Scientist: This site mixes greasy side chains with lysines and glutamates, across helices, strands and loops. How does a nanobody cover the nonpolar parts while accommodating the charges? The target is an ArsR family DNA-binding transcriptional regulator from Oceanotoga teriensis.

Target sequence: MLIINKNILKKLKAISHEERLNILKTLIKEPTCVCELNKNSNYSQPNLSKHLKILKDADIIDYKKEGNKVIYFIIDKKIIEVLKILSI

Starting nanobody: QVQLVESGGGLVRPGGSLRLSCAASGSDSVIYIMGWYRQAPGKQRELVARIKVTGSANYADSVKGRFTISRDNAKNAVYLQMNSLKPEDTAVYYCNARTAFGYRAGYWGQGTQVTVSS

Modelled complex:
Amino acid sequence: MLIINKNILKKLKAISHEERLNILKTLIKEPTCVCELNKNSNYSQPNLSKHLKILKDADIIDYKKEGNKVIYFIIDKKIIEVLKILSI
Amino acid sequence: QVQLVESGGGLVRPGGSLRLSCAASGSDSVIYIMGWYRQAPGKQRELVARIKVTGSANYADSVKGRFTISRDNAKNAVYLQMNSLKPEDTAVYYCNARTAFGYRAGYWGQGTQVTVSS
Repeated sequence: MLIINKNILKKLKAISHEERLNILKTLIKEPTCVCELNKNSNYSQPNLSKHLKILKDADIIDYKKEGNKVIYFIIDKKIIEVLKILSI
Repeated sequence: QVQLVESGGGLVRPGGSLRLSCAASGSDSVIYIMGWYRQAPGKQRELVARIKVTGSANYADSVKGRFTISRDNAKNAVYLQMNSLKPEDTAVYYCNARTAFGYRAGYWGQGTQVTVSS
């Protein structure tokens, strides 16, 4: 009997969006504050918070507070390798 | 808590080669940058080479064309191939790793001595 890991399905769904892939493209380079994500994004401001929540709920990214800044970073090592394989 | 263990240092004649290795353990988070720094007696520690998790690498001008940095993300290991060694390359070489939690200070190894001498 084949059992699909529900966490993997959730992760695949989370990265299956152009704007979320653009966020991950930024975050794979370095931990990035939400202020910088807002400045350099092609996505709308209301949608940024939604996309970050989807990625966080899938355990792909996390954040920390550093002073007044909220800094996001990737926590899923396998997702990084997937992004590299897909040339993102 | 990230622990870094360097190996591969030693004594070599000018024009020779050495390969440094550094393995990281204890990291629950992504190691965004791994790199090599060196410090000669009486000098400040200086960057030699660094490599991002993406594979993008940067080198000090003094080692370009002679040194090659690489990393194995599955093993959390970084390597420095040092060719055409010169006496001015003599130093203690330190491995450094930066995670999101330690991005400013990073984590340091104990260092490995490289001596290039006739």

Colleague: Every structure and binding change here is a computed prediction, not a measurement. Numbering runs sequentially along each chain, without an antibody scheme. Each variant is compared with the template, the best design so far.

Scientist: Would Tyr32Trp, in the binder's CDR1, tighten or loosen the grip on the target?

Colleague: Loosen it, the prediction says. Tyr32 lies against the target's Ile28 through Pro31 and Phe73, and hydrogen bonds to the backbone of Leu27 and Ile74. Tryptophan keeps much of that packing but loses the bonds and Phe73. Binder Tyr103 gains a hydrogen bond to target Glu30, while binder Val53 leaves Ile80. The larger ring seems a poor trade for the hydroxyl.

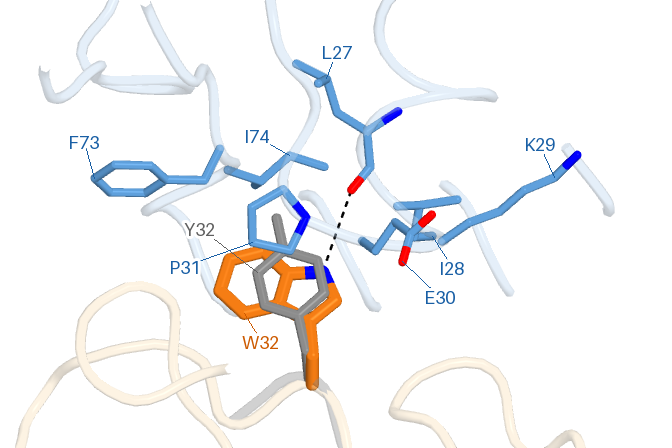
Tyr32Trp near target Leu27, Phe73 and Ile74, with the old side chain gray, the new one orange and target residues blue. Throughout, dashed lines are the polar contacts of just the one model drawn; the text goes by what most predictions agree on, which may be fewer bonds.

Scientist: Would the Phe101Met variant, in CDR3, bind better or worse than the template?

Colleague: Better, as modelled. Phenylalanine rests on target Phe73, whereas methionine lies against Lys64, perhaps because a flexible chain suits lysine's hydrocarbon stem. Binder Asp28 also gains a backbone hydrogen bond with target Lys77. This becomes the template.

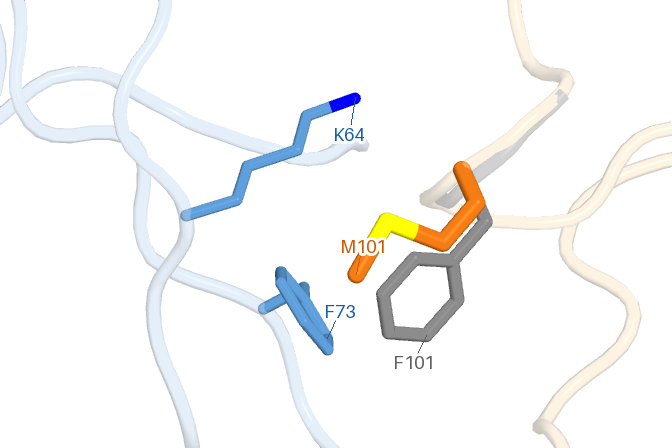
Phe101Met with target Lys64 and Phe73.

Scientist: Evaluate Ser29Trp+Tyr32Val, both in CDR1: better binder, worse binder, or equivalent?

Colleague: A far worse binder by prediction, with no reliable docking arrangement. Ser29 only grazes target Lys77 in the template. Valine lacks Tyr32's ring and hydroxyl, a plausible cause, but the added bulk at 29 could also matter.

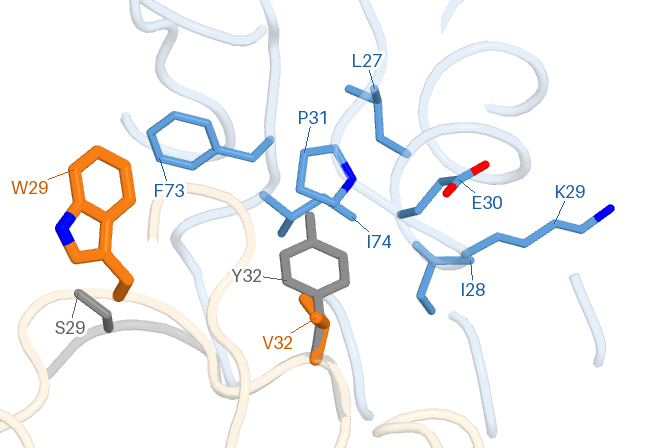
Ser29Trp+Tyr32Val laid onto the earlier pose, with target Leu27 through Pro31, Phe73 and Ile74.

Scientist: What does Asp28Trp+Ala100Ile do to the grip?

Colleague: It is expected to loosen it greatly, and the complex cannot be placed with confidence. In the template, CDR1's Asp28 makes its backbone bond with target Lys77, while CDR3's Ala100 touches Phe73 and makes one with Lys64. Either larger side chain might disturb its loop.

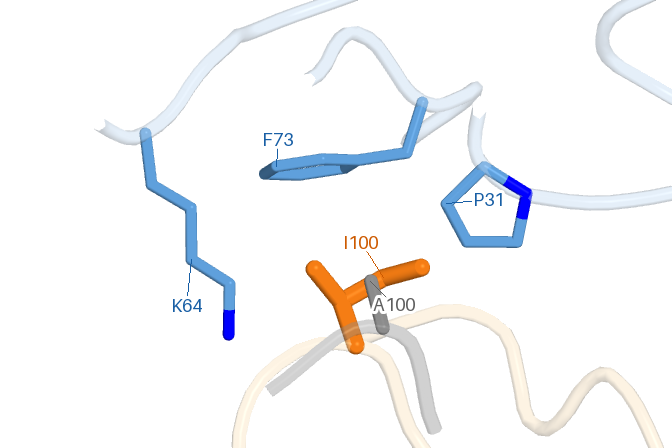
Ala100Ile with target Pro31, Lys64 and Phe73.

Scientist: Would Asp28Asn+Ala100Tyr bind better or worse?

Colleague: Much worse, in the prediction. Tyr100 keeps alanine's contacts with target Lys64 and Phe73, but Asn28 merely brushes Lys77, and binder Met101 comes off Lys64. Losing a negative charge near lysine could hurt, as could the ring displacing its neighbor; the edits aren't separated.

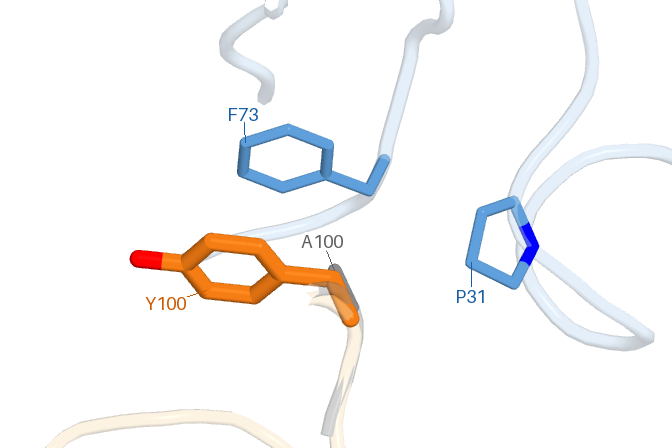
Ala100Tyr with target Pro31 and Phe73.

Scientist: How does Ser29Ala+Ala100Pro rate?

Colleague: As a better predicted binder, and the new template. Position 29 still hardly meets target Lys77. Pro100 keeps the Lys64 backbone bond and Phe73 contact while adding Pro31, and binder Tyr32 now also packs against Leu27. Proline may steady CDR3 and supply a compact nonpolar surface, though Ser29Ala could contribute too.

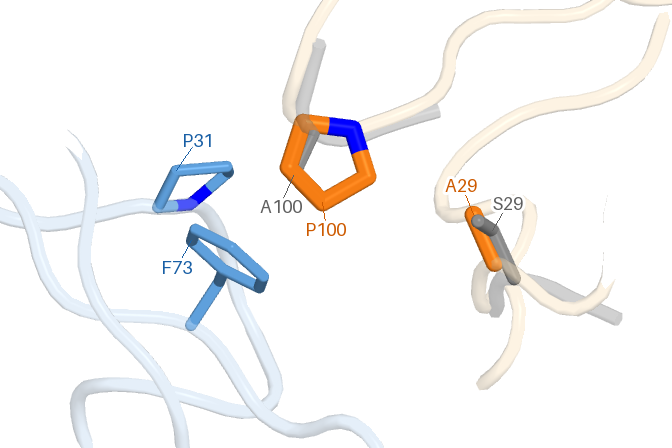
Ser29Ala+Ala100Pro with target Pro31 and Phe73.

Scientist: Does Tyr32Asn+Tyr103Asp tighten or loosen the hold?

Colleague: It loosens it sharply in the model, leaving no trustworthy pose. CDR3's Tyr103 normally covers target Glu30 and Pro31, which Tyr32 also touches. Both rings give way to short polar groups, and the aspartate may be repelled by Glu30.

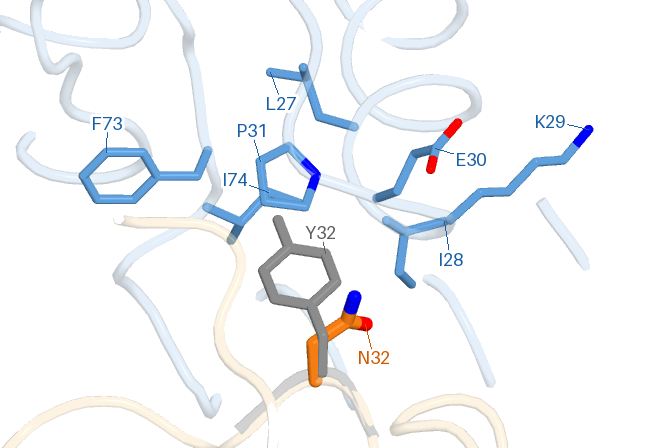
Tyr32Asn laid onto the earlier pose, with target Leu27 through Pro31, Phe73 and Ile74.

Scientist: Is Tyr32His+Tyr103Pro better or worse than the template?

Colleague: Far worse, as computed. His32 retains only target Pro31 and none of tyrosine's hydrogen bonds, while Pro103 makes no lasting contact. Binder Val30 picks up Lys77 and Met101 picks up Phe73, but these apparently cannot replace the coverage of the two tyrosines.

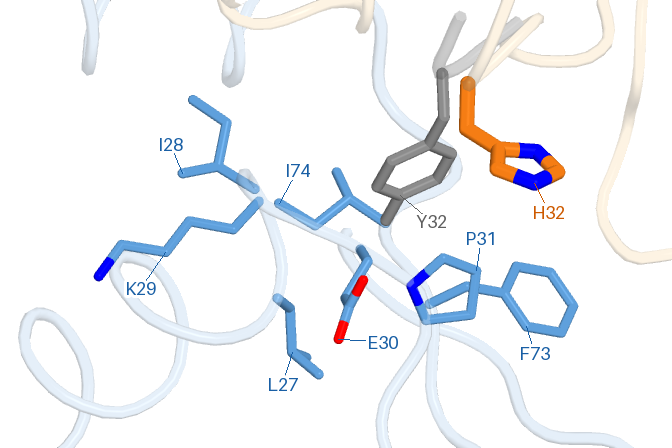
Tyr32His with target Leu27 through Pro31, Phe73 and Ile74.

Scientist: What's the verdict on Thr54Lys+Pro100Tyr?

Colleague: A much weaker predicted binder, with no dependable placement. Thr54, in CDR2, normally sits against target Ile28, and lysine brings a charge to that nonpolar contact. Tyrosine removes the proline that meets Pro31 and Phe73. Both variants with Tyr100 fare badly, but each carries another edit.

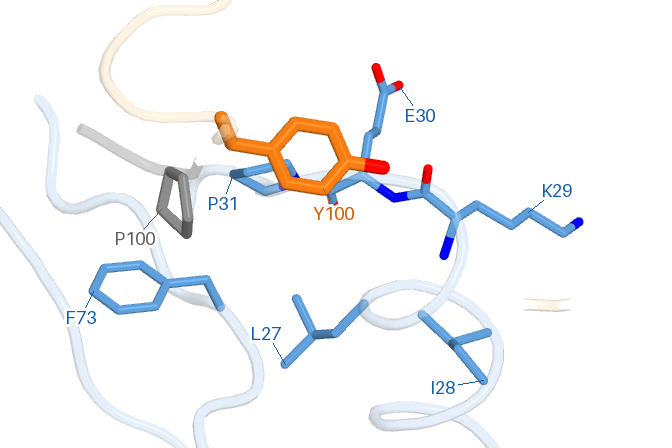
Pro100Tyr laid onto the earlier pose, with target Leu27 through Pro31 and Phe73.

Scientist: Would Val30Ile+Tyr32Trp strengthen or weaken the grip?

Colleague: Weaken it greatly, by prediction, and no convincing pose emerges. CDR1's Val30 nestles against target Ile75 and Ile80, where an extra carbon might crowd. Tyr32Trp is already unfavorable alone, though on an earlier template, so isoleucine's share is uncertain.

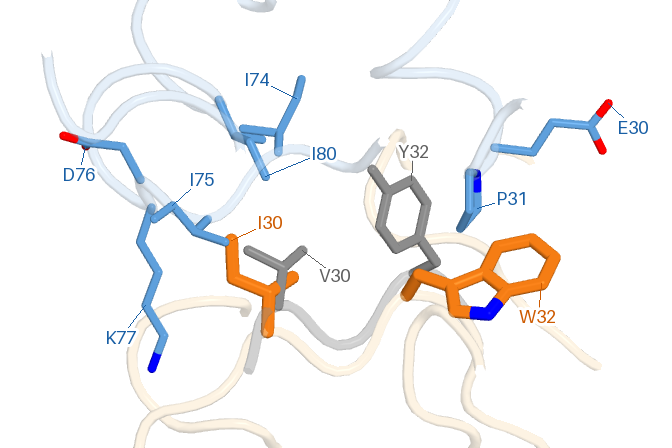
Val30Ile+Tyr32Trp with target Glu30, Pro31, Ile74 through Lys77, and Ile80.

Scientist: Would Gly55His, in CDR2, bind better or worse?

Colleague: Worse, the model suggests. Glycine has no persistent target contact. Histidine reaches target Lys84, but binder Val53 loses its backbone hydrogen bond to that lysine. The new packing seems worth less than the bond it costs.

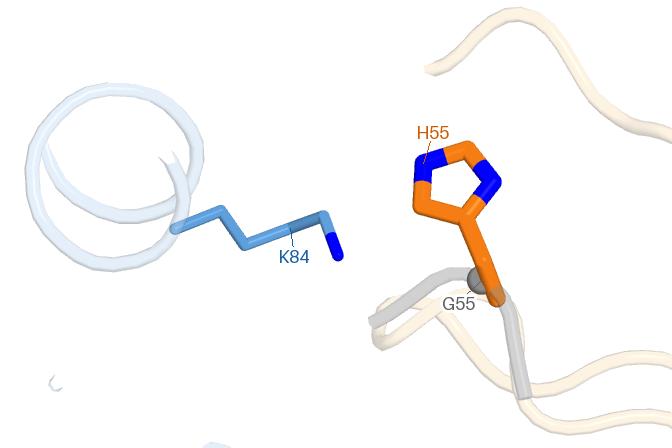
Gly55His with target Lys84.

Scientist: Evaluate Val53Leu+Tyr103Leu.

Colleague: A far worse binder, as predicted. Leu53, in CDR2, still meets target Ile80 but loses the Lys84 backbone bond. Leu103 keeps Pro31 and gives up Glu30. Binder Thr54 gains Lys29, while Tyr32 slips off Leu27 and Ile28. Both leucines are hydrophobic, so shape may be the trouble at either position.

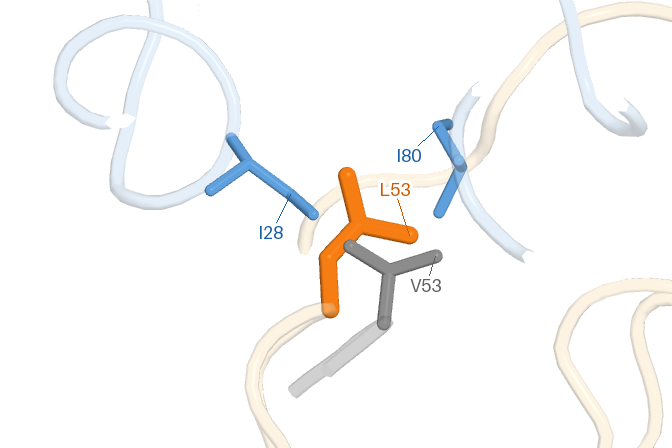
Val53Leu with target Ile28 and Ile80.

Scientist: Is the grip tighter or looser with Tyr32Ser+Val53Thr?

Colleague: Much looser in the prediction, and the binder's position is unresolved. Serine has a hydroxyl but probably cannot reach the target backbone as tyrosine does, and it lacks the ring. Threonine keeps valine's shape while making the surface that meets target Ile80 more polar. Either could contribute.

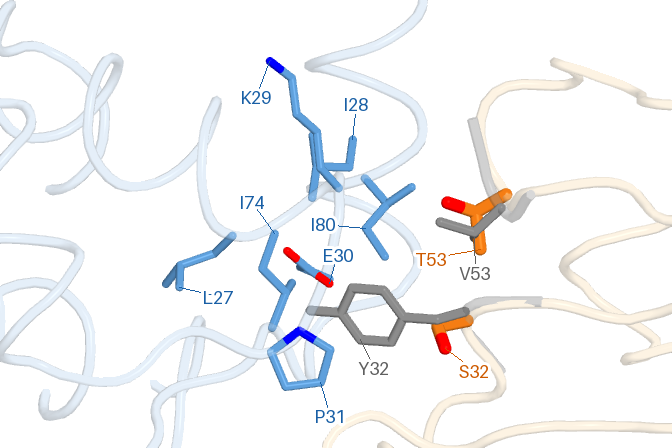
Tyr32Ser+Val53Thr laid onto the earlier pose, with target Leu27 through Pro31, Ile74 and Ile80.

Scientist: Would Gly55Asp+Tyr103Trp bind better or worse?

Colleague: Better, by prediction, so it becomes the template. Where glycine had no steady partner, Asp55 forms a salt bridge with target Lys84. Unlike histidine, it offers a full opposite charge, and Val53's backbone bond survives. Trp103 covers Glu30 and Pro31 as tyrosine does, with a broader ring. Both are plausible gains, and neither appears alone.

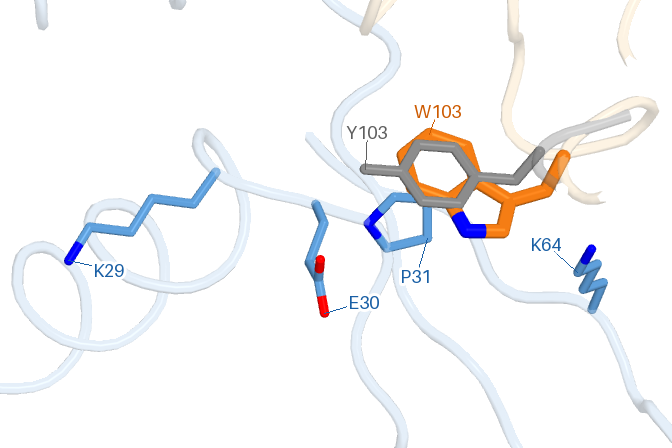
Tyr103Trp with target Lys29, Glu30, Pro31 and Lys64.

Scientist: Is Val53Ile+Gly102Asn better, worse or equivalent?

Colleague: Equivalent, as modelled, and the template stays. Ile53 preserves both the packing on target Ile80 and the Lys84 backbone bond, perhaps because it is beta-branched like valine. Position 102, in CDR3, has no stable target contact with either residue.

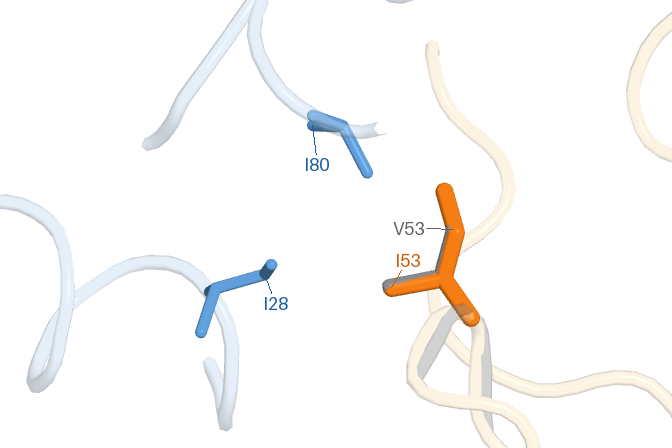
Val53Ile with target Ile28 and Ile80.

Scientist: Would Tyr32Phe+Thr54Phe tighten or loosen the grip?

Colleague: Loosen it greatly, the prediction says. Phe32 keeps most of the packing but loses target Lys29 and, lacking a hydroxyl, the bonds to Leu27 and Ile74. Phe54 extends from Ile28 to Leu83 and Lys84, while binder Val53 loses its Lys84 bond. Extra nonpolar contact apparently fails to repay the lost hydrogen bonds.

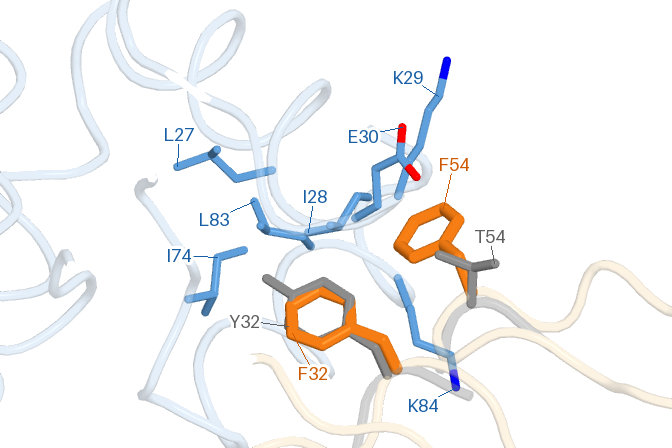
Tyr32Phe+Thr54Phe with target Leu27 through Glu30, Ile74, Leu83 and Lys84.

Scientist: Would Asn58Asp, in CDR2, bind better or worse?

Colleague: Neither; predicted binding is about the same, and the template stays. Neither residue holds a target contact, so the added charge seems to have no partner.

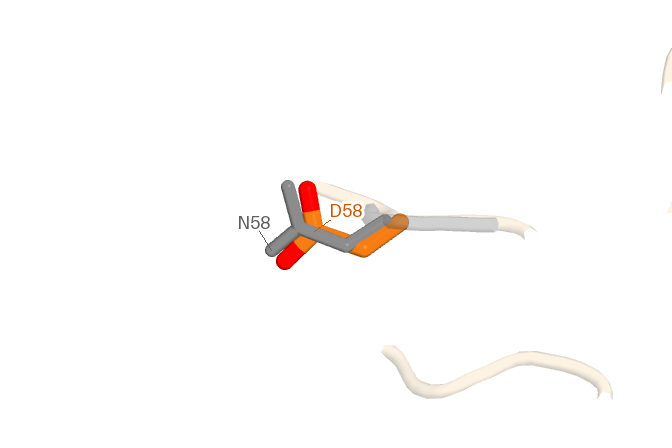
Asn58Asp, with no target residue close enough to be drawn.

Scientist: Which design is best overall?

Colleague: The one carrying Ser29Ala+Gly55Asp+Ala100Pro+Phe101Met+Tyr103Trp. It is predicted to bind far better than the start, with a confidently modelled interface.

Final nanobody: QVQLVESGGGLVRPGGSLRLSCAASGSDAVIYIMGWYRQAPGKQRELVARIKVTDSANYADSVKGRFTISRDNAKNAVYLQMNSLKPEDTAVYYCNARTPMGWRAGYWGQGTQVTVSS

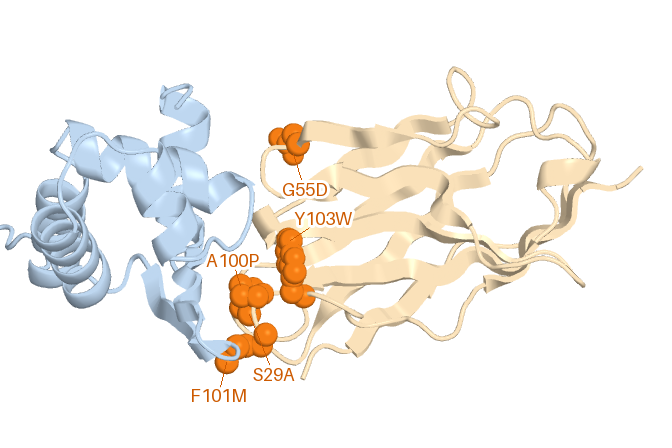
The final complex, with the target pale blue, the binder pale orange and side chains that differ from the start as orange spheres.

Scientist: What does this target want from a binder?

Colleague: The predictions favor tyrosine at binder position 32, its ring against target Ile28 through Pro31 and Phe73, and its hydroxyl available to the backbone of Leu27 and Ile74. Every variant replacing it falls back, although only tryptophan is tried alone.

Around target Ile28, Ile75 and Ile80, they favor compact side chains: binder Val30, Thr54, and valine or isoleucine at 53. In CDR3, they favor Pro100 against Pro31 and Phe73, flexible Met101 against Lys64, and a large aromatic at 103 over Glu30 and Pro31.

Polar partners complete the modelled interface. Binder Asp55 and Arg104 form salt bridges with target Lys84 and Glu66, and framework Asn73 hydrogen bonds to Glu81. Binder positions 28, 53 and 100 make backbone hydrogen bonds with Lys77, Lys84 and Lys64, respectively.

The predictions discourage large side chains at 54 or 100 and the loss of the ring at 103, though that evidence comes from paired edits. Above all, they disfavor giving up an existing hydrogen bond for extra bulk.